Side-chain swaps in a minibinder against bacterial methylmalonyl-CoA mutase

The target was a bacterial methylmalonyl-CoA mutase sequence, possibly a single domain of this vitamin B12-dependent enzyme. The site consisted of loops rich in glycine and nonpolar residues, together with helices carrying charged side chains.

Target sequence: MYKKIRVLVGKPGLDGHDRGAKVVAAALRDAGMEVVYTGLHQTCESIVEAAVQEDVDIIGLSILSGAHMTIFSRILKLLKAKKAIDILVIGGGIIPDDDMKRLQRMGVRKLFGPGTPTSEIVDWIKANAGKSKKRPAKKTRRTRRAPKKSTK

Starting 93-residue binder: DEIEERKKEIIELIRKNQPNYEIESIEVAKGEYGPNGPGYFKTREEAEEQILKLLEEGSKGNYNAFPLYSKESGLYIVFMVKLREKTEEERRQ

Predicted structure:
């Protein structure tokens, strides 16, 4: 049995719209994925910390506010700072087409509209997260005091 | 006027991307936002930072916020939007 795909589902700053995220999370679980659900009122920093701590394959964000450029940019920068750019960032919400193009150039791998069938989201994740796990994994050193070490 | 035109743009954006939601109101944000008056900012980045702060501090309701450029002022205006999820009956229609 190969390793299950692990997806973090994050809802930065969105309280009244968690029904859609729960539906997506359930569909991902029904498809055999492990879902890490971080809860409400998460900062970009806490989302990235949880993603790294849980060793997820994907961060999925549902953003219905007009702050999507700032949120995604901050997530991507934090992942780079933690040397965790192998974690794919995807999302959805109310995002103008020009902003979608800009976010994808910045490193967001996929953006879905709010009306996207959950089966389409599931299918995309299966096709793309498995590819990121086909390469030999390098072990990372986790101690802050240790100098940078070569791969084991 | 420009404000009403910008509200129409928000309506179309939500209709395209959030067909299961109804807009209850759209207002220019009020209060202590921005150095140029309530809800006005020189850059999109400043407007988005204020929106992020607002959503982190007081997002218990079904409110969203969007920044739109105003040609008349040369500034970004923050619009506050109240949303509700459509009822099952409304979704069938």
């Amino acid at each position: 049995m190969y390793k299950k795909i692990r997806v973090l589902v994050g809802k930065p700053g969105l309280d009244g719209h968690d029904r859609g995220a729960k539906v997506v999370a359930a569909a991902l679980r029904d498809a055999g994925m492990e879902v890490v659900y971080t809860g409400l009122h998460q900062t970009c920093e806490s989302i990235v910390e949880a993603a790294v701590q849980e060793d997820v394959d994907i961060i999925g964000l549902s953003i219905l506010s007009g702050a999507h450029m700032t949120i995604f940019s901050r997530i991507l920068k934090l992942l780079k700072a933690k040397k965790a750019i192998d974690i794919l960032v995807i999302g959805g919400g109310i995002i103008p087409d020009d902003d979608m193009k800009r976010l994808q150039r910045m490193g967001v791998r996929k953006l879905f509209g709010p009306g996207t069938p959950t089966s389409e989201i599931v299918d995309w994740i299966k096709a793309n997260a498995g590819k990121s796990k086909k390469r030999p994994a390098k072990k990372t050193r986790r101690t802050r005091r240790a100098p940078k070490k070569s791969t084991k | 006027d420009e404000i009403e035109e910008r509200k129409k743009e928000i309506i179309e954006l939500i209709r395209k991307n959030q067909p299961n939601y109804e807009i209850e109101s759209i207002e220019v944000a009020k209060g202590e936002y921005g150095p140029n008056g309530p809800g006005y900012f020189k850059t999109r980045e400043e407007a988005e930072e204020q929106i992020l702060k607002l959503l982190e501090e007081g997002s218990k309701g079904n409110y969203n916020a969007f920044p739109l450029y105003s040609k008349e002022s040369g500034l970004y205006i923050v619009f506050m939007v109240k949303l509700r999820e459509k009822t099952e009956e409304e979704r069938r229609q």

All structures and binding effects described here were computed, and none was measured.

Initially, binder helix 1 lay against target Ile94, Pro96 and Pro114, while strand 2 ran along target Leu64 to Gly66. Binder helix 2 covered target Ala67 and Ile71 and formed salt bridges with target Arg74 and Asp99. Each mutant was made from and compared with the template, meaning the best design so far. All swaps were in the binder.

Mutant 1. The swaps were p.Asn17Thr, p.Gly39Ser and p.Asn64Ser. In the binder, Asn17 of helix 1 had rested on target Ile94 and Pro114, and loop residue Gly39 had lacked steady contacts. Asn64 of strand 2 had hydrogen-bonded to the target Leu64 backbone and touched target Ser65. Computed binding went up sharply, and this mutant became the template. Binder Thr17 only grazed the target, Ser64 kept the hydrogen bond, and Ser39 remained uninvolved. Binder Ile14, Tyr21 and Glu56 gained packing against target Ile94, Leu64 and Leu14, respectively. Shorter side chains at 17 and 64 may have let other residues settle closer, although no swap was tested alone.

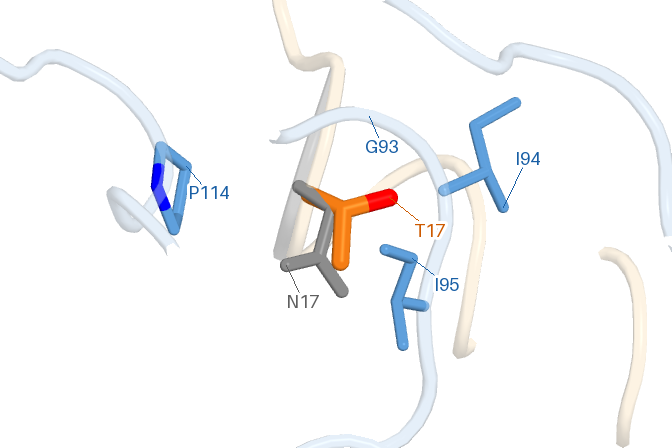
The p.Asn17Thr swap, with the old side chain in gray, the new one in orange, and target Gly93, Ile94, Ile95 and Pro114 in blue. These views use one predicted model apiece and draw its polar contacts as dashes; the text counts only contacts that most of the models share.

Mutant 2. Here p.Ser64Met replaced the serine bonded to the target Leu64 backbone, and p.Arg91Gln removed a helix 3 positive charge near target Arg19. The mutant was predicted to bind more weakly and was dropped. Binder Met64 packed against target Leu64 without the hydrogen bond, Gln91 scarcely reached target Arg19, and helix 1 lost contacts with target Ile94, Pro96 and Asp97. These losses probably outweighed any relief of charge repulsion.

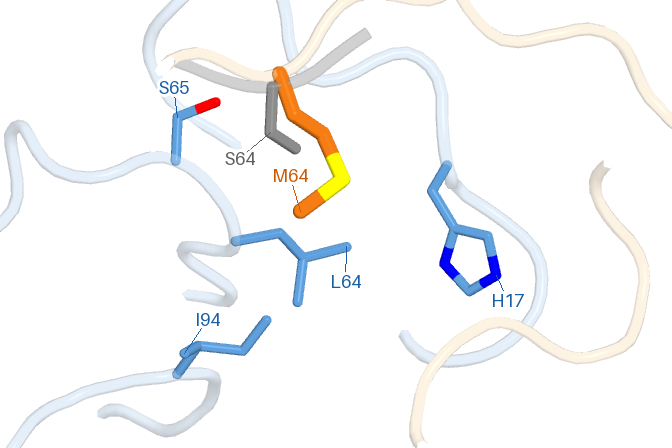
The p.Ser64Met swap beside target His17, Leu64, Ser65 and Ile94.

Mutant 3. The swaps p.Asn36Tyr, in a loop, and p.Leu68Ser, in strand 2, altered residues with no stable target contact. The predicted effect was positive, and both entered the template. Neither new residue engaged the target, and binder Leu55 lost packing against target Leu14, so the contacts did not explain the gain.

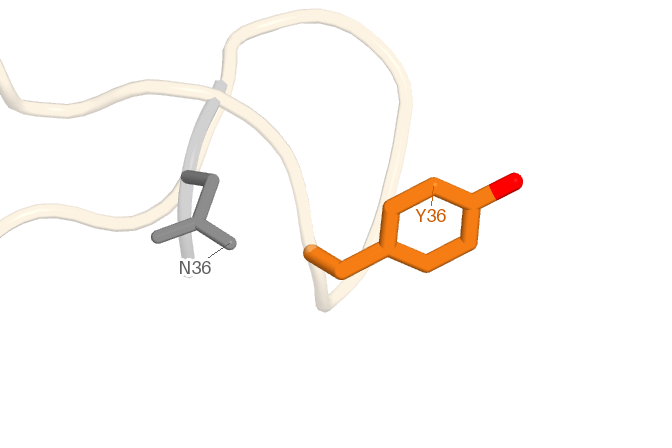
The p.Asn36Tyr swap, with the old binder overlaid on the new pose and no target residue near enough to draw.

Mutant 4. This mutant combined p.Thr17His, p.Gln18Leu and p.Ser64Asn. Binder Thr17 had skimmed target Ile94 and Pro114, loop residue Gln18 had lain on target Leu64 and Ile94, and Ser64 had bonded to the target backbone. Computed binding went down, so the template stood. The new histidine packed against target Ile94 and Pro114, the leucine kept the glutamine's partners, and the asparagine added hydrogen bonds to target His17 and Ser65. However, binder Ile14 came off target Ile94, suggesting that added bulk had displaced useful packing.

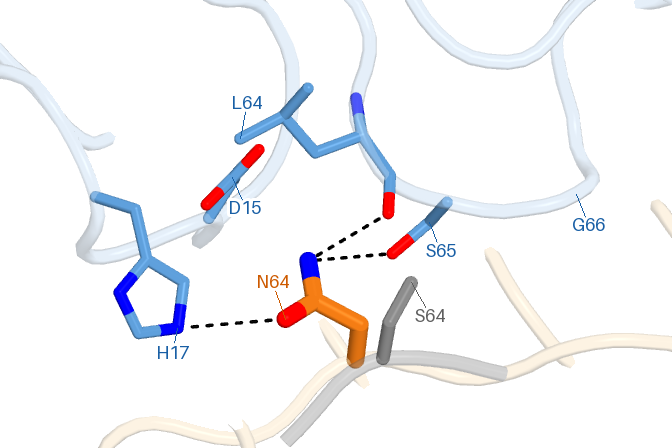
The p.Ser64Asn swap with target Asp15, His17, Leu64, Ser65 and Gly66.

Mutant 5. In helix 2, p.Leu55Phe enlarged a residue that had brushed target Gly13, Leu14 and Ser65. In strand 3, p.Glu85Tyr replaced a salt-bridge partner of target Arg19. The pair was predicted to be tolerated, with binding essentially unchanged, and was not retained. Binder Phe55 packed against target Gly13 and Leu14, while Tyr85 touched target Arg19 without pairing charges. Better packing may have offset the lost bridge.

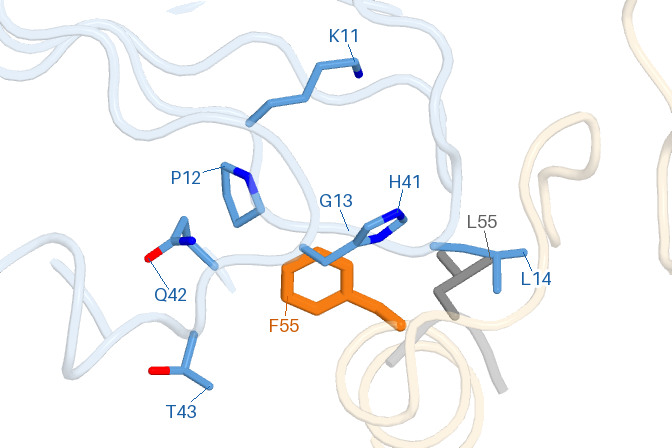
The p.Leu55Phe swap near target residues including Gly13, Leu14 and His41.

Mutant 6. The swaps were p.Ile51Leu and p.Ala65Tyr. Binder Ile51 in helix 2 had contacted target Ala67, and Ala65 in strand 2 had shared a backbone hydrogen bond with target Gly66. The predicted effect was strongly negative, and neither was kept. The complex could not be modelled reliably, leaving the new contacts unknown. A tyrosine may have been too large where the two backbones met.

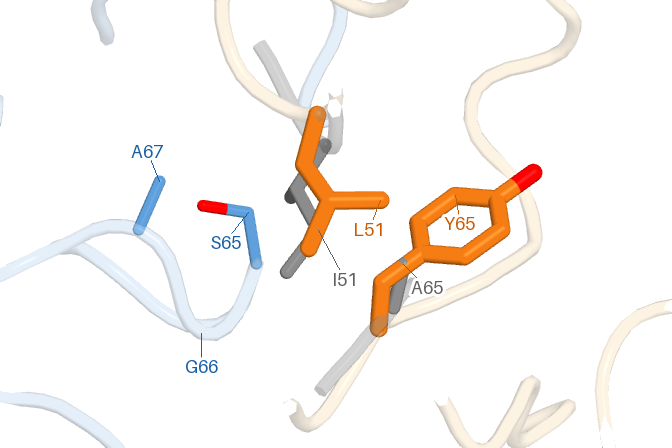
The p.Ala65Tyr and p.Ile51Leu swaps with target Ser65, Gly66 and Ala67.

Mutant 7. Two loop residues without lasting target contacts were changed by p.Gly58Tyr and p.Lys60Asp. This mutant was predicted to bind more tightly and became the template. The new residues also stayed off the target, but binder Ile51 gained packing against target Gly66, as did Leu55 against target Leu14. The altered loop may have helped indirectly by adjusting helix 2.

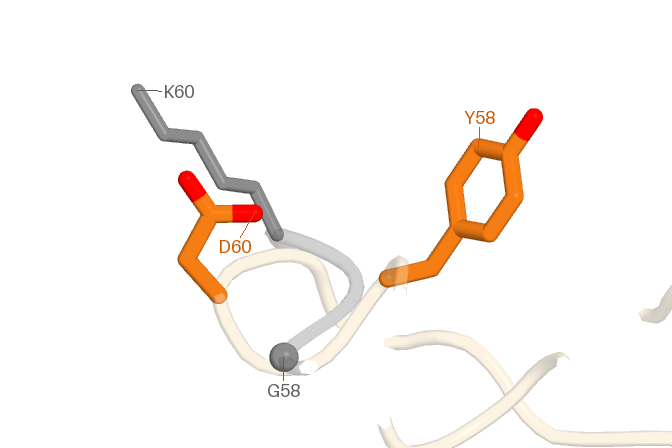
The p.Gly58Tyr and p.Lys60Asp swaps, with the old binder overlaid on the new pose and no target residue within drawing range.

Mutant 8. The reversion p.Thr17Asn, at the light contact with target Ile94 and Pro114, accompanied p.Phe66Ser in strand 2, where the ring had covered target Ser65, Gly66 and Ile94. Computed binding went down steeply, and the template was unchanged. Binder Asn17 regained its original packing, but Ser66 hardly reached target Gly66, and contacts with target His17, His68 and Met69 were lost elsewhere. Removing the ring plausibly left a nonpolar gap, although the reversion may also have contributed.

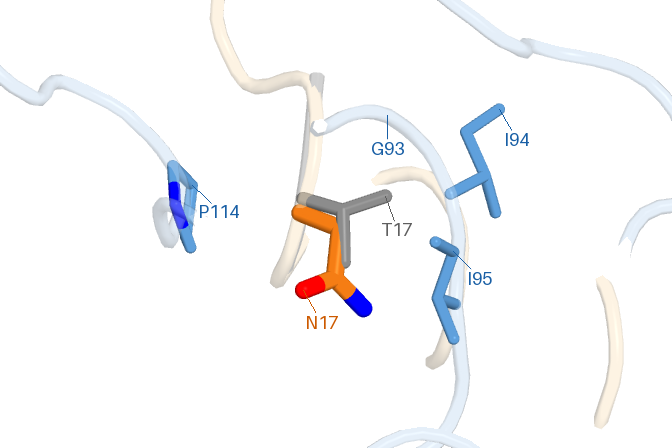
The p.Thr17Asn swap facing target Gly93, Ile94, Ile95 and Pro114.

Mutant 9. This mutant carried p.Leu13Met and p.Arg44Tyr. Binder Leu13 in helix 1 had sat on target Ile94 and Pro96. Arg44 in helix 2 had formed a hydrogen bond with target His68 and a salt bridge with target Asp99, close to the like-charged Arg102. The swaps were predicted to be severely damaging and were discarded. Binder Met13 touched only target Ile94, Tyr44 lay against target Met69, and Lys16 lost its bridge to target Asp97. Losing both pairings with the target's aspartates was a likely cause.

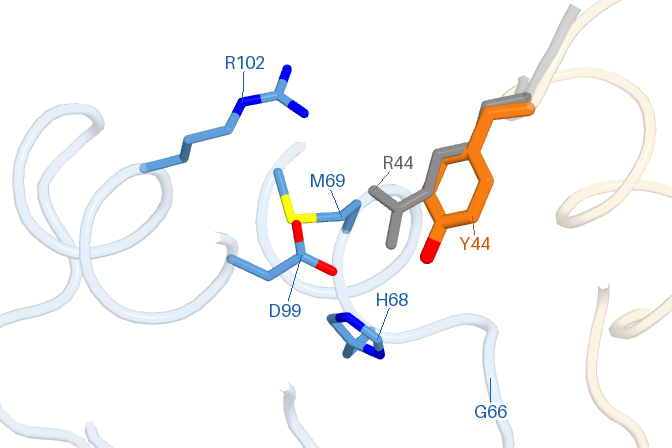
The p.Arg44Tyr swap among target Gly66, His68, Met69, Asp99 and Arg102.

Mutant 10. The swaps were p.Glu49Ser, p.Phe66Tyr and p.Pro67Lys. Binder Glu49 in helix 2 had paired with target Arg74, Phe66 had covered target Ser65, Gly66 and Ile94, and Pro67 had touched target Gly66. The mutant was predicted to bind far more weakly and was set aside. Binder Tyr66 and Lys67 hydrogen-bonded to the target backbone at Leu64 and Gly66, respectively, but Ser49 had no steady partner and Arg44 lost its bond to target His68. The new bonds apparently could not compensate for the missing salt bridge or the cost of burying polar groups.

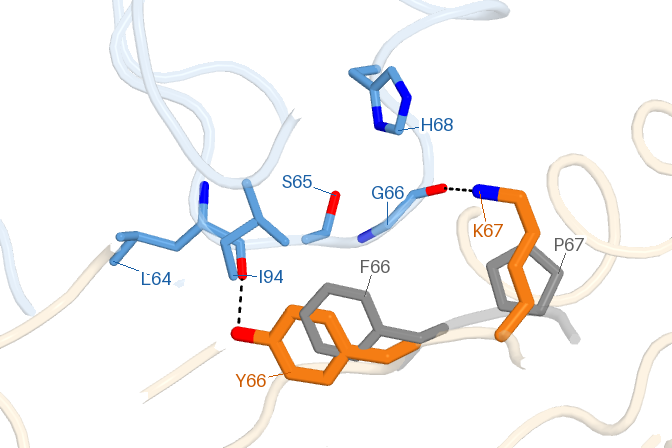
The p.Phe66Tyr and p.Pro67Lys swaps with target Leu64, Ser65, Gly66, His68 and Ile94.

Mutant 11. Here p.Ala65Leu and p.Phe66Thr changed the strand 2 residues that had bonded to and covered target Gly66, while p.Arg91Tyr removed the charge near target Arg19. Computed binding dropped greatly, and the template stayed. The backbone bond of binder Leu65 moved to target Ser65, Thr66 made no stable contact, and Tyr91 only grazed target Arg19. Binder Glu85 traded its salt bridge with that arginine for a hydrogen bond to its backbone, and helix 2 lost packing against target Gyl66. The strand had probably slipped along the target loop.

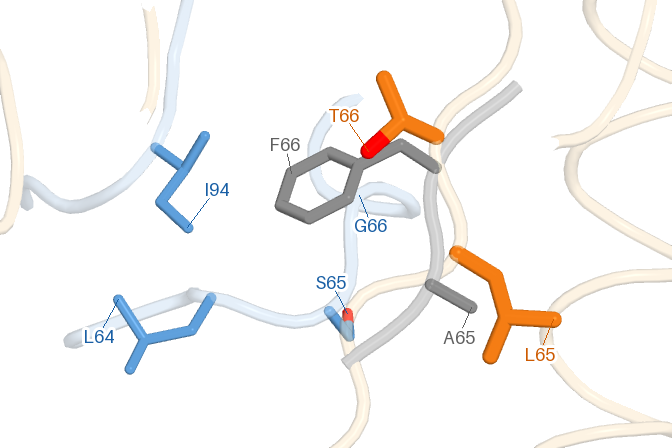
The p.Phe66Thr and p.Ala65Leu swaps beside target Leu64, Ser65, Gly66 and Ile94.

Mutant 12. The swap p.Thr17Ile enlarged the residue skimming target Ile94 and Pro114, and p.Tyr21His replaced a strand 1 ring resting on target His17 and Leu64. The predicted effect was markedly negative, so neither was carried forward. Binder Ile17 packed against target Ile94 and Pro114, whereas His21 retained only faint contact. Binder Lys16 lost its bridge to target Asp97, and Leu55 its packing against target Leu14. Crowding at 17, the smaller ring at 21, or both could have been responsible.

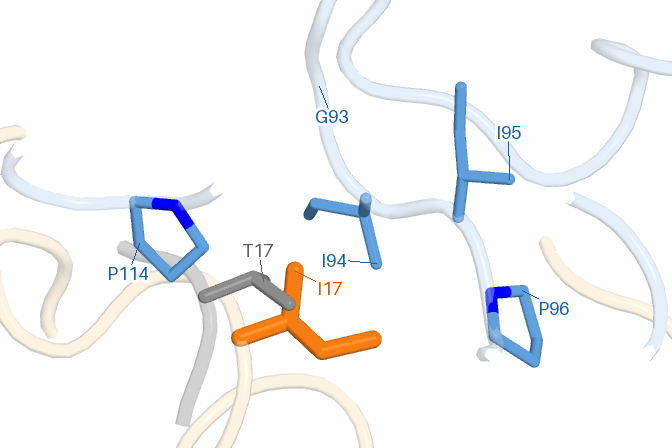
The p.Thr17Ile swap with target Gly93 to Pro96 and Pro114.

Mutant 13. This mutant combined p.Glu49Arg, at the partner of target Arg74, with p.Phe66Tyr, at the ring over target Gly66 and Ile94, and p.Glu88Phe, at a noncontacting helix 3 position. It was predicted to bind more weakly and was not adopted. Neither binder Arg49 nor Phe88 engaged the target, while Tyr66 kept the ring's contacts and bonded to the target Leu64 backbone. As in mutant 10, the lost bridge was a plausible cost, inseparable from any effect of the tyrosine.

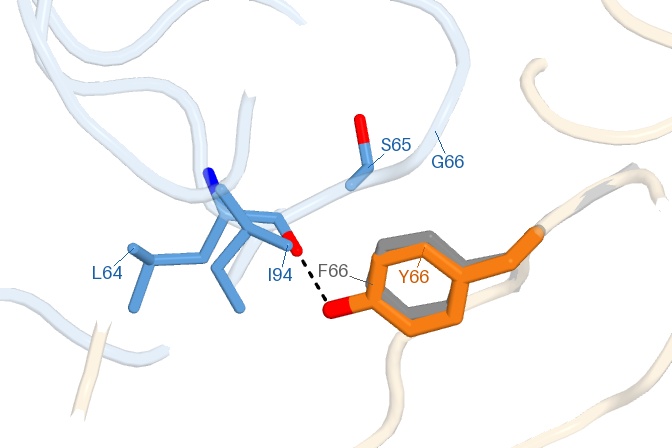
The p.Phe66Tyr swap against target Leu64, Ser65, Gly66 and Ile94.

Mutant 14. The swaps were p.Gln18Asp, p.Ala65Ser and p.Phe66Ser. Binder Gln18 and Phe66 had both contacted target Ile94, and Ala65 had bonded to target Gly66. Together they were predicted to be highly damaging, and the template remained. No dependable binding arrangement emerged, so contacts could not be assigned. Small polar or charged groups presumably suited this nonpolar patch poorly.

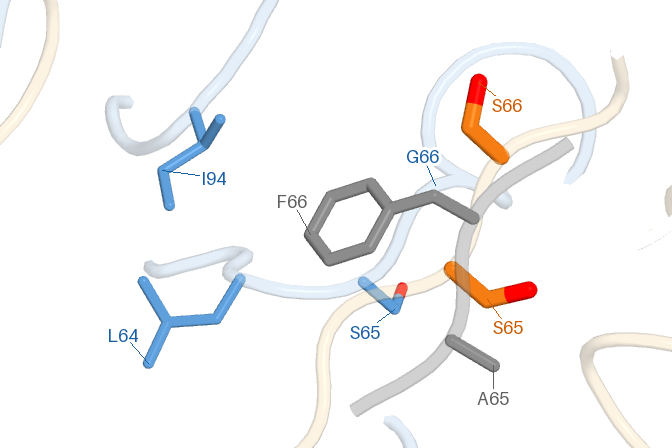
The p.Phe66Ser and p.Ala65Ser swaps near target Leu64, Ser65, Gly66 and Ile94.

Mutant 15. This mutant carried p.Thr17Phe, p.Asn62Asp and p.Ser64Asn. Binder Thr17 had brushed target Ile94 and Pro114, loop residue Asn62 had just reached target His17, and Ser64 had bonded to the target Leu64 backbone. Computed binding went down substantially, and the swaps were rejected. Binder Phe17 packed against target Ile94 and Pro114, Asp62 lost contact, and Asn64 kept the bond while touching target Ser65. Binder Ile14, Tyr21 and Phe66 lost packing against target Ile94, Leu64 and Gly66, respectively. This partly reversed the changes in mutant 1, again suggesting crowding.

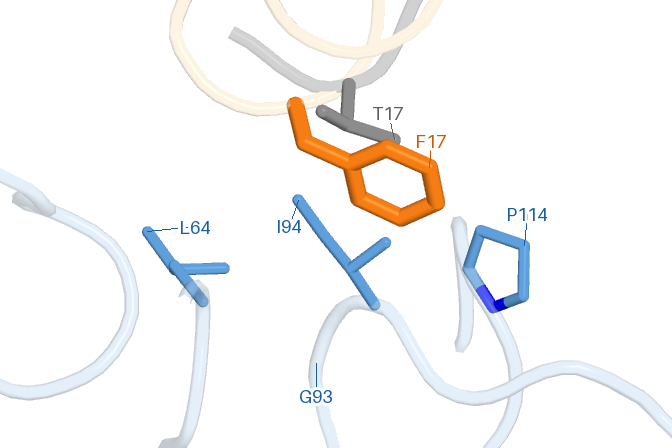
The p.Thr17Phe swap with target Leu64, Gly93, Ile94 and Pro114, with the old binder overlaid on the new pose.

The best design was mutant 7, which carried p.Asn17Thr, p.Asn36Tyr, p.Gly39Ser, p.Gly58Tyr, p.Lys60Asp, p.Asn64Ser and p.Leu68Ser. It was predicted to bind far more tightly than the starting binder, through a confidently modelled interface.

Final sequence: DEIEERKKEIIELIRKTQPNYEIESIEVAKGEYGPYGPSYFKTREEAEEQILKLLEEYSDGNYSAFPSYSKESGLYIVFMVKLREKTEEERRQ

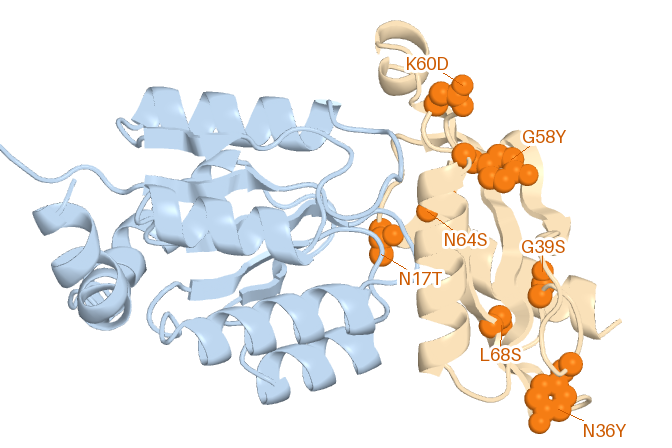
The final complex, with the target in pale blue, the binder in pale orange, and side chains that differ from the start as orange spheres.

Because swaps always came in groups, preferences at single positions remained inferences. The predictions favored a binder strand fitted closely to target Leu64 to Gly66, with a small hydrogen-bonding Ser64, a compact Ala65, an aromatic Phe66 and Pro67. Around it, binder Leu13, Ile14, Gln18 and Tyr21 covered the nonpolar patch at target Leu64, Ile94 and Pro96, while the aliphatic Ile51 and Leu52 of helix 2 covered target Ala67. Complementary charges were favored at binder Lys16, Arg44 and Glu49, opposite target Asp97, Asp99 and Arg74. The predictions disfavored binder side chains larger than threonine at 17 or serine at 64, bulk at 65, replacement of Phe66, and loss of those salt bridges, even when the new residue made contacts of its own.